# Designing a minibinder against a DUF6894 domain-containing protein

The target is a DUF6894 domain-containing protein from Nitrobacteraceae.

Target sequence: MPRYFFNVEDGHRLFDPTGFVCDGDTDAIIRAAVLAIGVSLDKPEDDPERRIAIINEDGREIGNVPVYSKPSYENPAQ

Starting binder sequence: MVRIRKFNLNGNEFIIREDKATVSSDNIRLIEEIPKDKYRIFIFYDEEDGTLYFVIVTKDGVQVNIIDANMESTRVKIPKSDIEVIEE

Computed backbone of the complex, before any changes:
């Protein structure tokens, strides 16, 4: 199973030296999103540009998840 | 006593219990539940369009983080007035 690395980026780069073994790109996206949720709840309203970059074992960034989502509104459903 | 929270988002009814969560849509299924010290995350996946819903239950309420198939993120705070609470 492939290994992915989750770097925290916010004007500085904090490298993930260990990574996680994931079932694929979608699973890695889920892990990054969970990490981003934990960070956002631990440090609310910190650096608005903070994101989790997802790096595969070839060293290629496959995507990123922002820690602080830009649009925020009350539930649009009735 | 078990507290059940119900709310609607994007035309789907989400039902959150202490130990499980469900959704009314046939295309959306619960794929993971992650308990944490101060919150719980229920992860739903829409098999039709690839959307991920991260339903975050904290002491302050319910927030849903949405990631679509294009990796675009949205955060929706569910107003307490939109959450039906049922106690068993």
């Amino acid at each position: 199973m492939p290994r992915y690395f989750f770097n925290v980026e916010d004007g500085h780069r904090l490298f993930d030296p260990t990574g996680f073994v994931c079932d694929g790109d979608t699973d890695a996206i889920i892990r990054a999103a969970v990490l981003a949720i934990g960070v956002s709840l631990d440090k609310p309203e910190d650096d608005p540009e903070r994101r989790i970059a997802i790096i595969n074992e070839d060293g290629r960034e496959i995507g990123n998840v922002p820690v602080y989502s830009k649009p925020s509104y009350e539930n649009p459903a009735q | 006593m078990v507290r059940i929270r119900k709310f609607n988002l994007n035309g789907n009814e989400f039902i959150i219990r202490e130990d499980k969560a469900t959704v009314s849509s046939d295309n959306i299924r619960l794929i993971e539940e992650i308990p944490k010290d101060k919150y719980r995350i229920f992860i739903f996946y829409d098999e039709e369009d690839g959307t991920l819903y991260f339903v975050i239950v904290t002491k302050d309420g319910v927030q849903v983080n949405i990631i679509d198939a294009n990796m675009e993120s949205t955060r929706v705070k569910i107003p307490k007035s939109d959450i039906e609470v049922i106690e068993e």

All structures and binding outcomes here are a model's predictions, not laboratory measurements.

## Y to S at position 39, V to R at position 76

Q: What happens when the binder gains a loop serine and a strand arginine?

A: Predicted affinity decreases, so the starting design remains the incumbent, the best so far. Binder Y39 rests against target L41, which serine hardly reaches. Binder V76 lies against target Y73, whereas arginine only grazes target S72 and E74. Binder R75 picks up target S69, but that apparently cannot replace the lost nonpolar contacts.

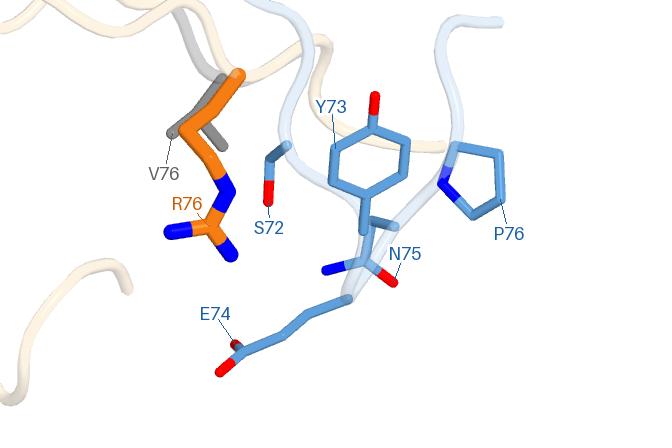
Binder V to R at position 76, old side chain gray and new orange, with target S72 to P76 in blue. Each close-up shows one of several predicted models, with close polar atoms joined by dashes; the discussion ignores those that don't recur across predictions.

## E to A at position 32, L to E at position 52

Q: Can one binder strand give up an acid while another gains one?

A: This design is far less likely to bind, by the model, which cannot place it reliably. In the incumbent, binder E32 forms a salt bridge with target R31, and binder L52 presses against target I30. Alanine cannot pair with arginine, and glutamate is costly to bury beside isoleucine. Either could be responsible, and neither is kept.

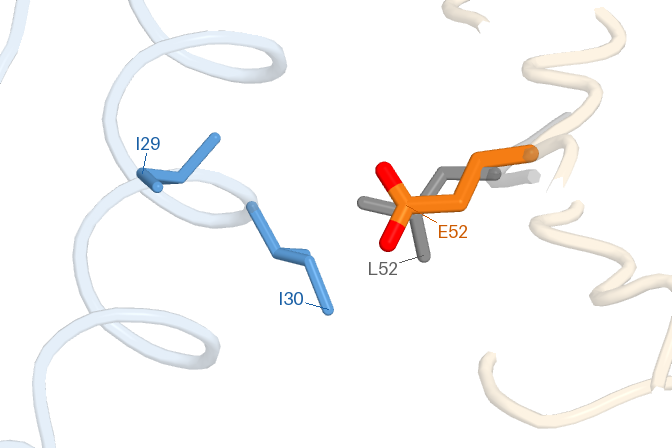
Binder L to E at position 52, with target I29 and I30.

## L to V at position 9, P to L at position 79

Q: What comes of nonpolar swaps in the binder's first strand and a late loop?

A: Predicted affinity hardly moves, and the incumbent stays. Binder L9 brushes target P76 and A77, and binder P79 brushes target E74. Neither replacement keeps a stable contact, suggesting that these glancing touches contribute little.

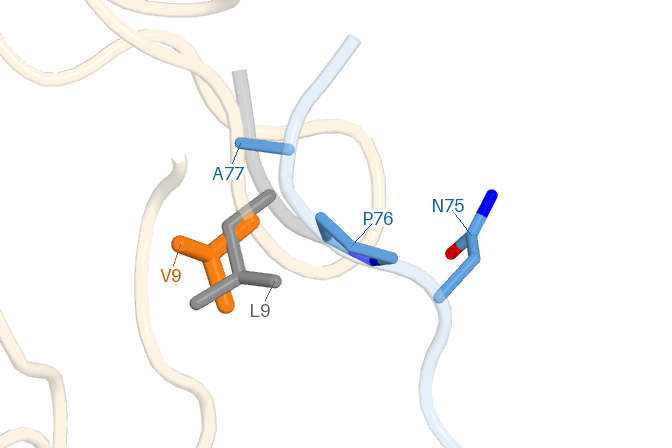
Binder L to V at position 9, with target N75, P76 and A77.

## I to S at position 56, M to Q at position 71, D to A at position 82

Q: How does the binder respond to polar strand residues and a loop alanine?

A: It is predicted to bind about as tightly as the incumbent, which stays. Binder S56 largely gives up isoleucine's contact with target I37, and A82 loses the hydrogen bond to target N75. Binder Q71 keeps methionine's contact with target I29, trading those with G63 and N64 for a hydrogen bond to the target's I62 backbone.

Gains elsewhere may compensate: binder T58 meets target L41, binder N65 meets target I37, and binder R75 bonds backbone to backbone with target S72.

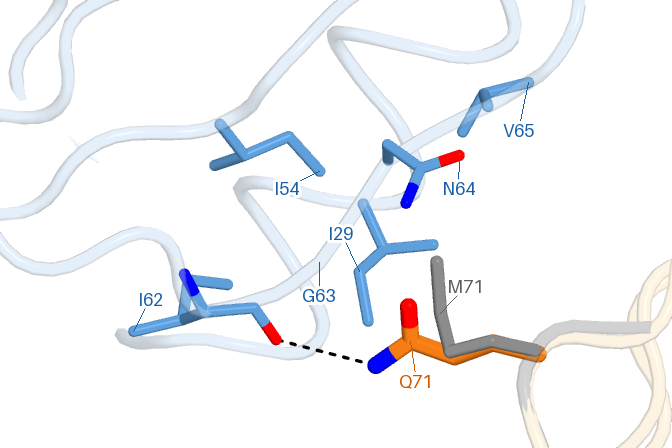
Binder M to Q at position 71, with target I29, I54 and I62 to V65.

## L to V at position 9, N to L at position 65, S to T at position 73

Q: What do these substitutions in the binder's strands do together?

A: They are expected to enhance affinity, and all pass into the new incumbent. Binder N65 only skims target I37, while leucine settles against both A33 and I37 on the target's helix. Binder T73 keeps serine's contact with target P66, and V9 loses leucine's faint contacts. Binder T58 also gains target L41, and binder R75 hydrogen-bonds to target S40.

Replacing a polar amide with leucine beside a nonpolar patch is the likeliest benefit, though it is not tested alone.

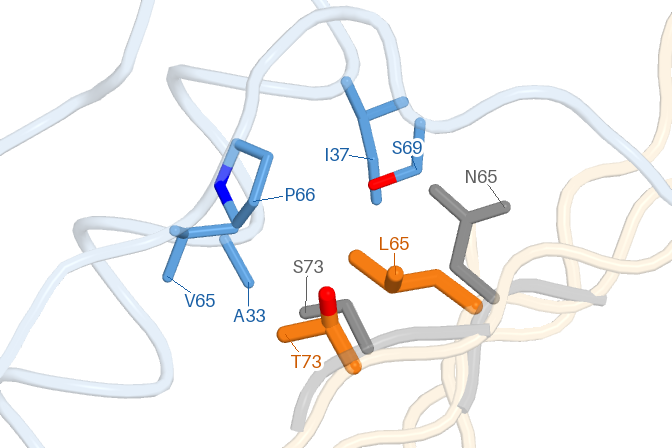
Binder S to T at position 73 and N to L at position 65, with target A33, I37, V65, P66 and S69.

## N to Q at position 8, E to P at position 32, L to S at position 52

Q: How do a longer amide, a proline and a serine suit the binder's strands?

A: Predicted affinity falls steeply, no dependable complex emerges, and the incumbent stands. Binder N8 has no regular contact to lose. Proline removes the salt bridge to target R31 and may distort its strand, while serine offers little cover for target I30. Binder positions 32 and 52 again change together, so their effects cannot be separated.

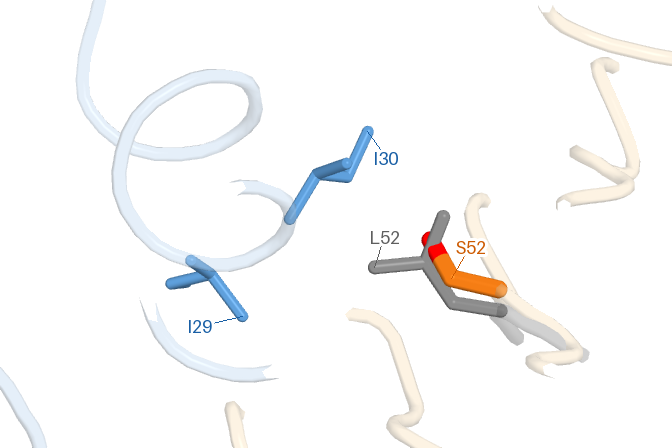
Binder L to S at position 52, with target I29 and I30.

## D to K at position 26, I to V at position 34, K to R at position 36

Q: Does a loop charge reversal, alongside conservative swaps, matter to the binder?

A: The model finds binding about equally likely, and nothing is carried forward. Binder position 26 stays clear of the target with either charge. Valine at binder position 34 meets target V34 just as isoleucine does, and binder R36 adds only a light touch on that residue.

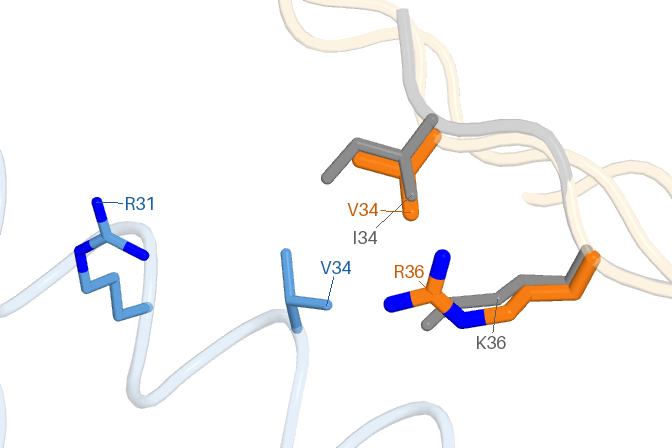
Binder I to V at position 34 and K to R at position 36, with target R31 and V34.

## I to V at position 34, K to V at position 77, D to E at position 82

Q: What about that valine with substitutions near the binder's C-terminus?

A: Predicted affinity is essentially level, so the incumbent remains. Binder V34 again preserves the contact with target V34. Unlike lysine, binder V77 reaches target S72 and Y73, but only faintly, and either acid at binder position 82 merely brushes target N75.

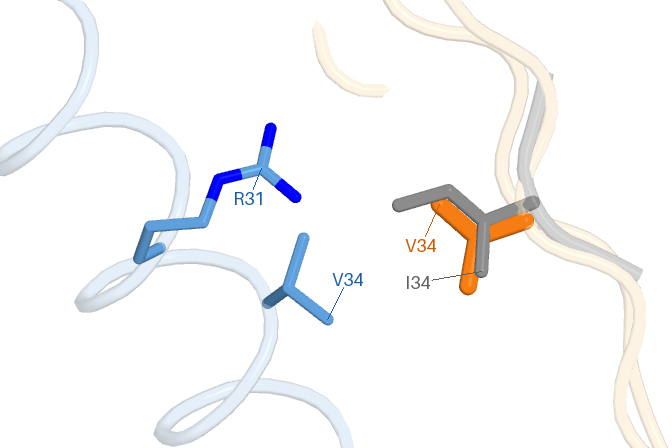
Binder I to V at position 34, with target R31 and V34.

## N to K at position 8, F to G at position 54, I to L at position 67

Q: What follows when lysine, glycine and leucine enter the binder's strands?

A: The design is predicted to bind much more weakly and is discarded. Binder F54 spans target I30, A33 and I37, whereas glycine retains only a trace of contact with I37. Binder L67 keeps target V65 but loses I29, and K8, like asparagine, finds no lasting partner. Losing the ring probably leaves a hollow over the target's helix, and glycine may also weaken the strand.

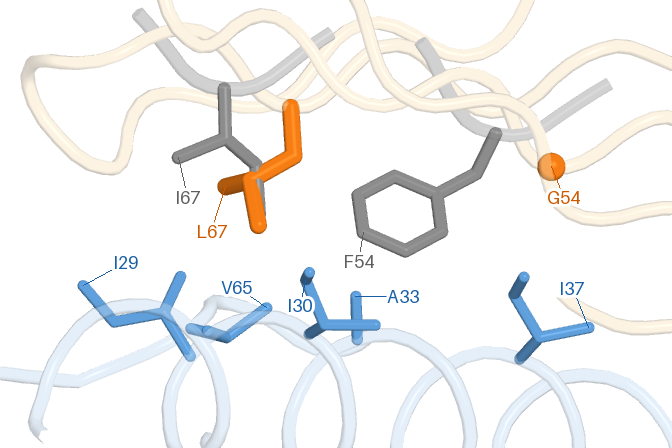
Binder I to L at position 67 and F to G at position 54, with target I29, I30, A33, I37 and V65.

## T to I at position 58, P to A at position 79, D to E at position 82

Q: How does a more hydrophobic binder strand fare alongside these loop substitutions?

A: No real change in affinity is expected, and the incumbent holds. Binder T58 sits against target L41, yet isoleucine only grazes it, so added hydrophobicity does not guarantee closer contact. Binder A79 loses proline's contact with target E74, and E82 loses the faint touch on target N75, at little apparent cost.

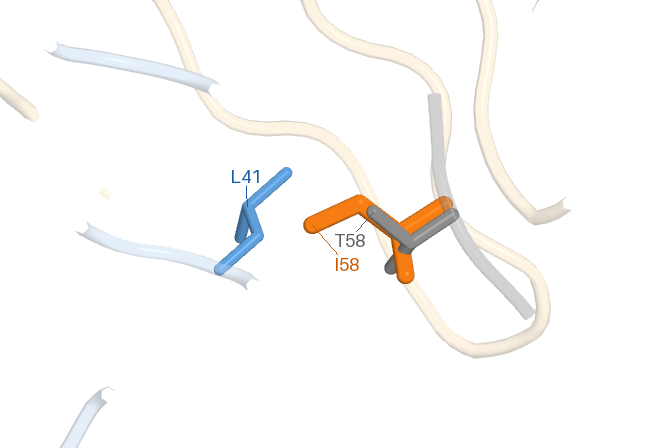
Binder T to I at position 58, with target L41.

## V to I at position 9, N to H at position 10, I to F at position 43

Q: What is the effect of larger side chains at these binder positions?

A: Binding becomes much less likely, by the model, and the substitutions are dropped. Binder F43 leans on target I30, where isoleucine only skims I30 and V34. Binder I9 brushes target P76, and position 10 stays out of contact. However, binder E32 loses its salt bridge with target R31, and binder M71 loses target G63. The ring may gain its own contact by crowding others out.

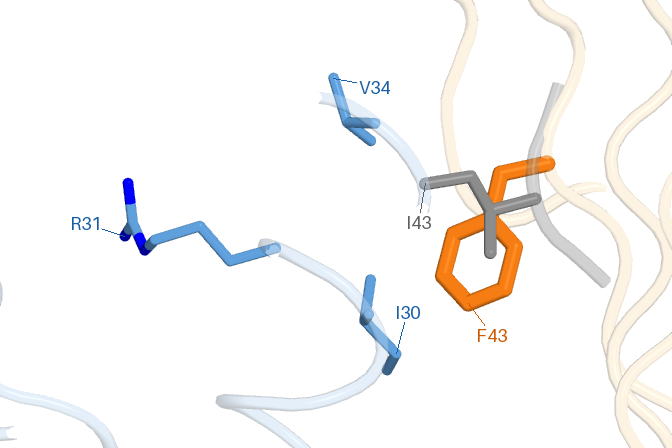
Binder I to F at position 43, with target I30, R31 and V34.

## N to D at position 8, F to K at position 54

Q: What does adding opposite charges to the binder's strands do?

A: It is expected to reduce affinity sharply, leaving no trustworthy binding arrangement, so the incumbent stays. Binder N8 has no stable partner, but F54 covers target I30, A33 and I37. Lysine would bring a charge onto that nonpolar patch, making it the likelier cause.

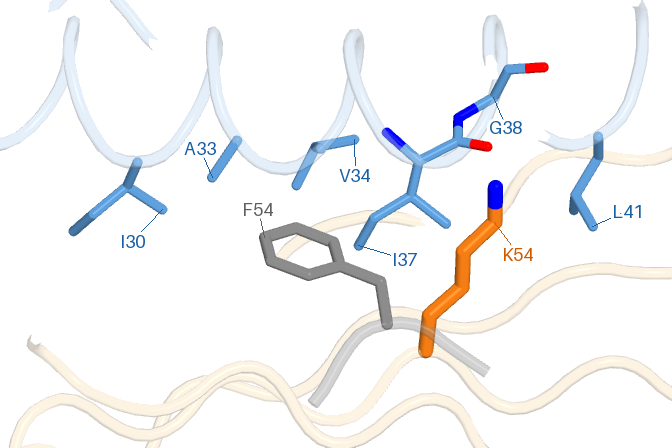
Binder F to K at position 54, with target I30, A33, V34, I37, G38 and L41.

## M to S at position 1, I to V at position 56

Q: What results from shortening the binder's first residue and a strand residue?

A: Predicted affinity increases, and this design becomes the incumbent. Neither residue at binder position 1 engages the target, and V56 rests on target I37 as isoleucine does. Valine may fit a little more comfortably, but the contacts do not explain the gain.

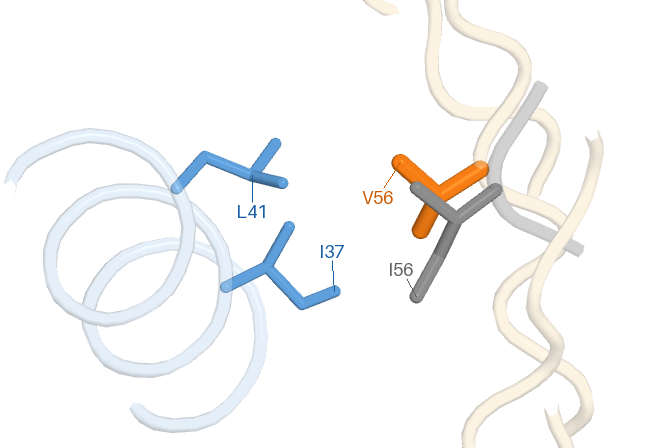
Binder I to V at position 56, with target I37 and L41.

## N to R at position 8, I to T at position 15, I to V at position 34

Q: Where do arginine, threonine and valine in the binder's early strands lead?

A: The design is predicted to bind more tightly and takes over as incumbent, with all its substitutions. Binder R8 makes a hydrogen bond to target N75 that asparagine lacks. It involves backbone, so it need not reflect arginine's charge. Binder position 15 stays off the target, and V34 maintains the contact with target V34.

Since that valine appears in earlier neutral designs, position 8 is a plausible source of the gain, though position 15 could act through the fold.

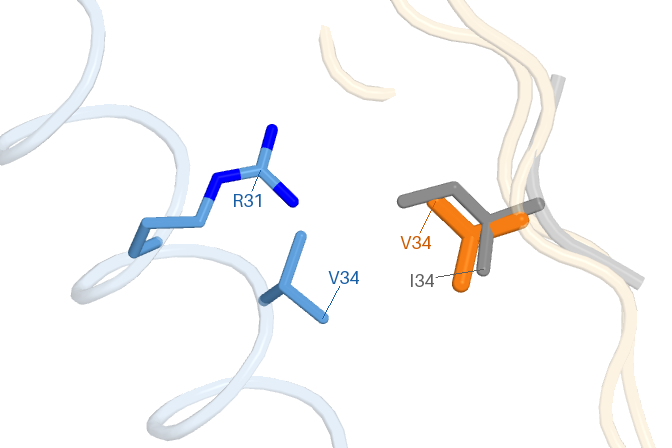
Binder I to V at position 34, with target R31 and V34.

## D to K at position 26, I to L at position 31, I to L at position 78

Q: Is the binder sensitive to exchanging isoleucines for leucines while reversing a loop charge?

A: Predicted binding is much the same, and the incumbent is retained. Binder positions 26 and 78 remain unengaged, and L31 skims target I30 as isoleucine does. The contact between binder V34 and target V34 disappears, suggesting it is dispensable here.

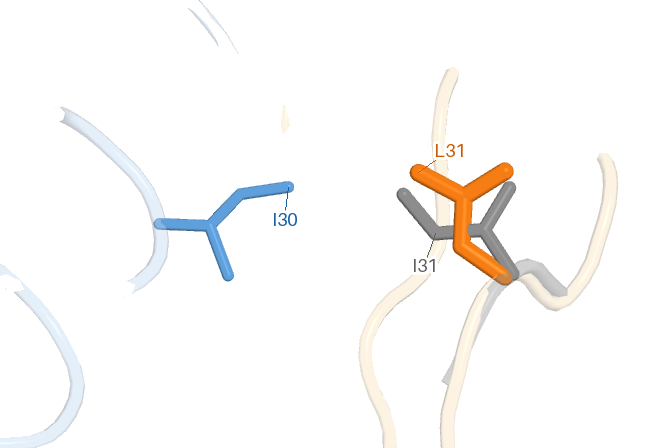
Binder I to L at position 31, with target I30.

## F to L at position 54, Q to D at position 63, D to E at position 82

Q: How does the binder do with leucine for phenylalanine, plus these acidic substitutions?

A: Predicted affinity drops a long way, and the design is set aside. Binder L54 keeps target A33 and I37 but no longer reaches I30. Binder D63 loses glutamine's light touch on target L41, and binder I67 loses target V65.

Binder E82 gains a hydrogen bond to target N75, while binder R75 and V76 meet target S69 and P76, respectively. These loop contacts seem a poor exchange for covering the helix.

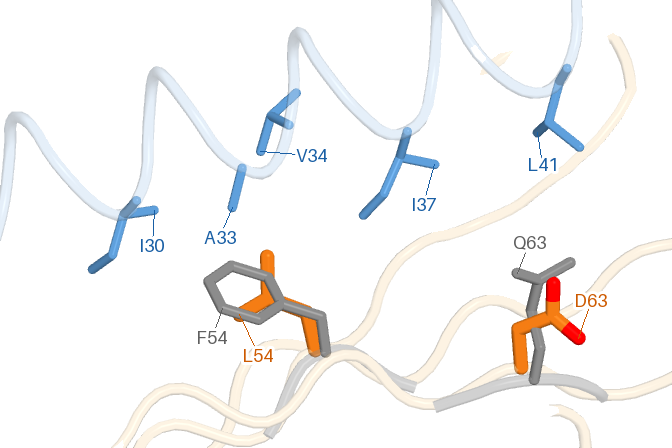
Binder F to L at position 54 and Q to D at position 63, with target I30, A33, V34, I37 and L41.

## L to I at position 65, I to F at position 67, R to E at position 75

Q: What if the binder's late strands take new nonpolar shapes and a reversed charge?

A: A large loss of affinity is predicted, so the incumbent continues. Binder I65 keeps target I37 but loses A33. Binder F67 keeps target V65 and trades I29 for A33, while binder M71 loses target G63. Binder R75 donates hydrogen bonds to the backbone of target P66 and V67; glutamate's side chain cannot, and only grazes target S69. Altered packing and lost bonds may both contribute.

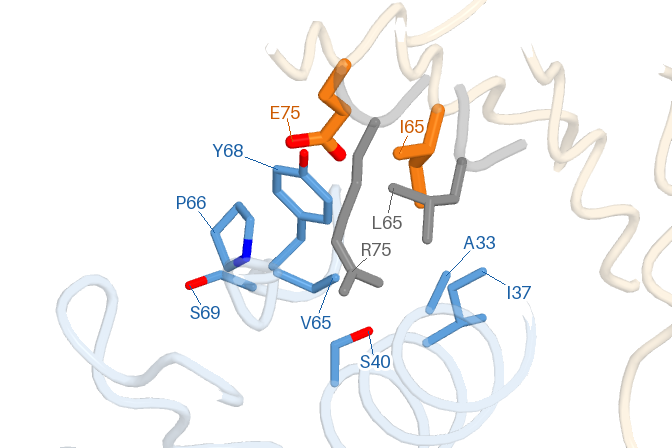
Binder R to E at position 75 and L to I at position 65, with target A33, I37, S40, V65, P66, Y68 and S69.

## V to I at position 34, R to Q at position 75, D to E at position 82

Q: What about a neutral amide at binder position 75, alongside conservative swaps?

A: By the model, this design is about as likely to bind as the incumbent, which stays. Binder Q75 gives up arginine's backbone hydrogen bonds and lies against target S69, while binder V76 gains target N75. Binder I34 still meets target V34, and E82 still brushes target N75. Arginine's bonds thus appear replaceable, so the previous loss more likely reflects negative charge or altered packing.

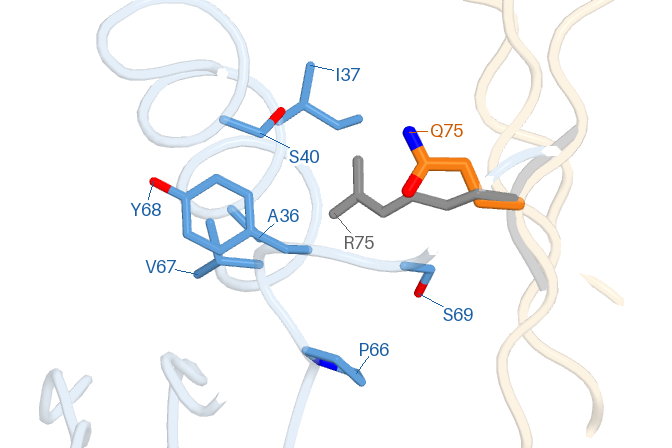
Binder R to Q at position 75, with target A36, I37, S40 and P66 to S69.

## V to T at position 9, I to L at position 41, M to I at position 71

Q: What happens when these binder strand residues change at similar size?

A: The design is predicted to bind far more weakly and is not kept. Binder L41 preserves the contacts with target V34 and I37, and T9 loses only a faint touch on target N75. Binder I71, however, loses methionine's hold on target I29 and G63. The binder shifts, and its V34, I67 and T73 part from target V34, V65 and P66, respectively.

Since glutamine is tolerated at position 71 in an earlier design, this site may need a long, unbranched side chain.

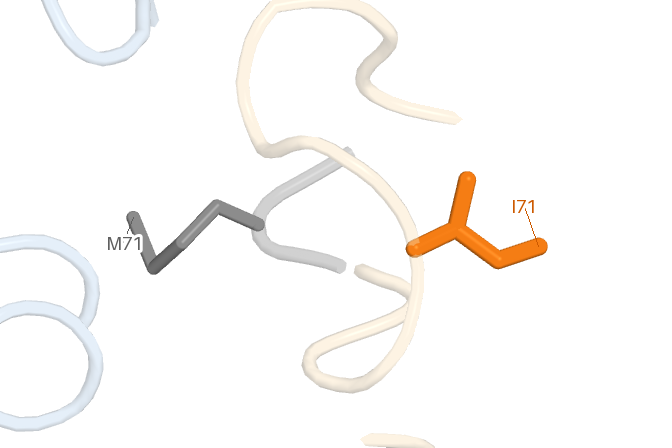
Binder M to I at position 71, with the old binder overlaid on the new pose and no target residue near enough to draw.

## The final design and what the target wants

The best design is the incumbent that introduces R8. It carries S1, R8, V9, T15, V34, V56, L65 and T73, has a confidently modelled interface, and is predicted to bind far more tightly than the start.

Final binder sequence: SVRIRKFRVNGNEFTIREDKATVSSDNIRLIEEVPKDKYRIFIFYDEEDGTLYFVVVTKDGVQVLIIDANMETTRVKIPKSDIEVIEE

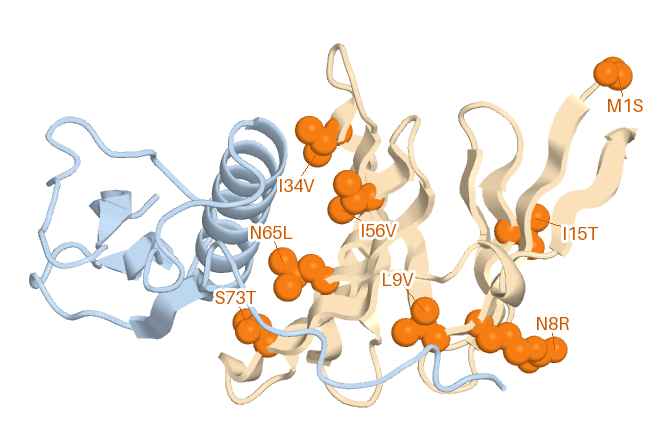
The final complex, target pale blue and binder pale orange, with side chains that differ from the start as orange spheres.

The predictions favor a nonpolar sheet face covering the target's helix from I29 to L41. Binder F54 appears central, its ring spanning target I30, A33 and I37. Around it, the favored binder residues are leucine at 52 and 65, isoleucine at 41, valine at 56, either valine or isoleucine at 34, and Y39 and T58 against target L41.

Beside the helix, the model favors binder I67 against target I29 and V65, a long, flexible residue at 71, and T73 against target P66. At the rim, it favors binder E32 paired with target R31, arginine at 8, and arginine or glutamine at 75.

The predictions argue against shrinking or charging binder position 54, making 52 polar while removing the acid at 32, adding rings at 43 or 67, and placing isoleucine at 71 or glutamate at 75. Each warning comes from combined substitutions and remains an inference. New contacts with the target's C-terminal loop seem unable to make up for losing cover on its helix.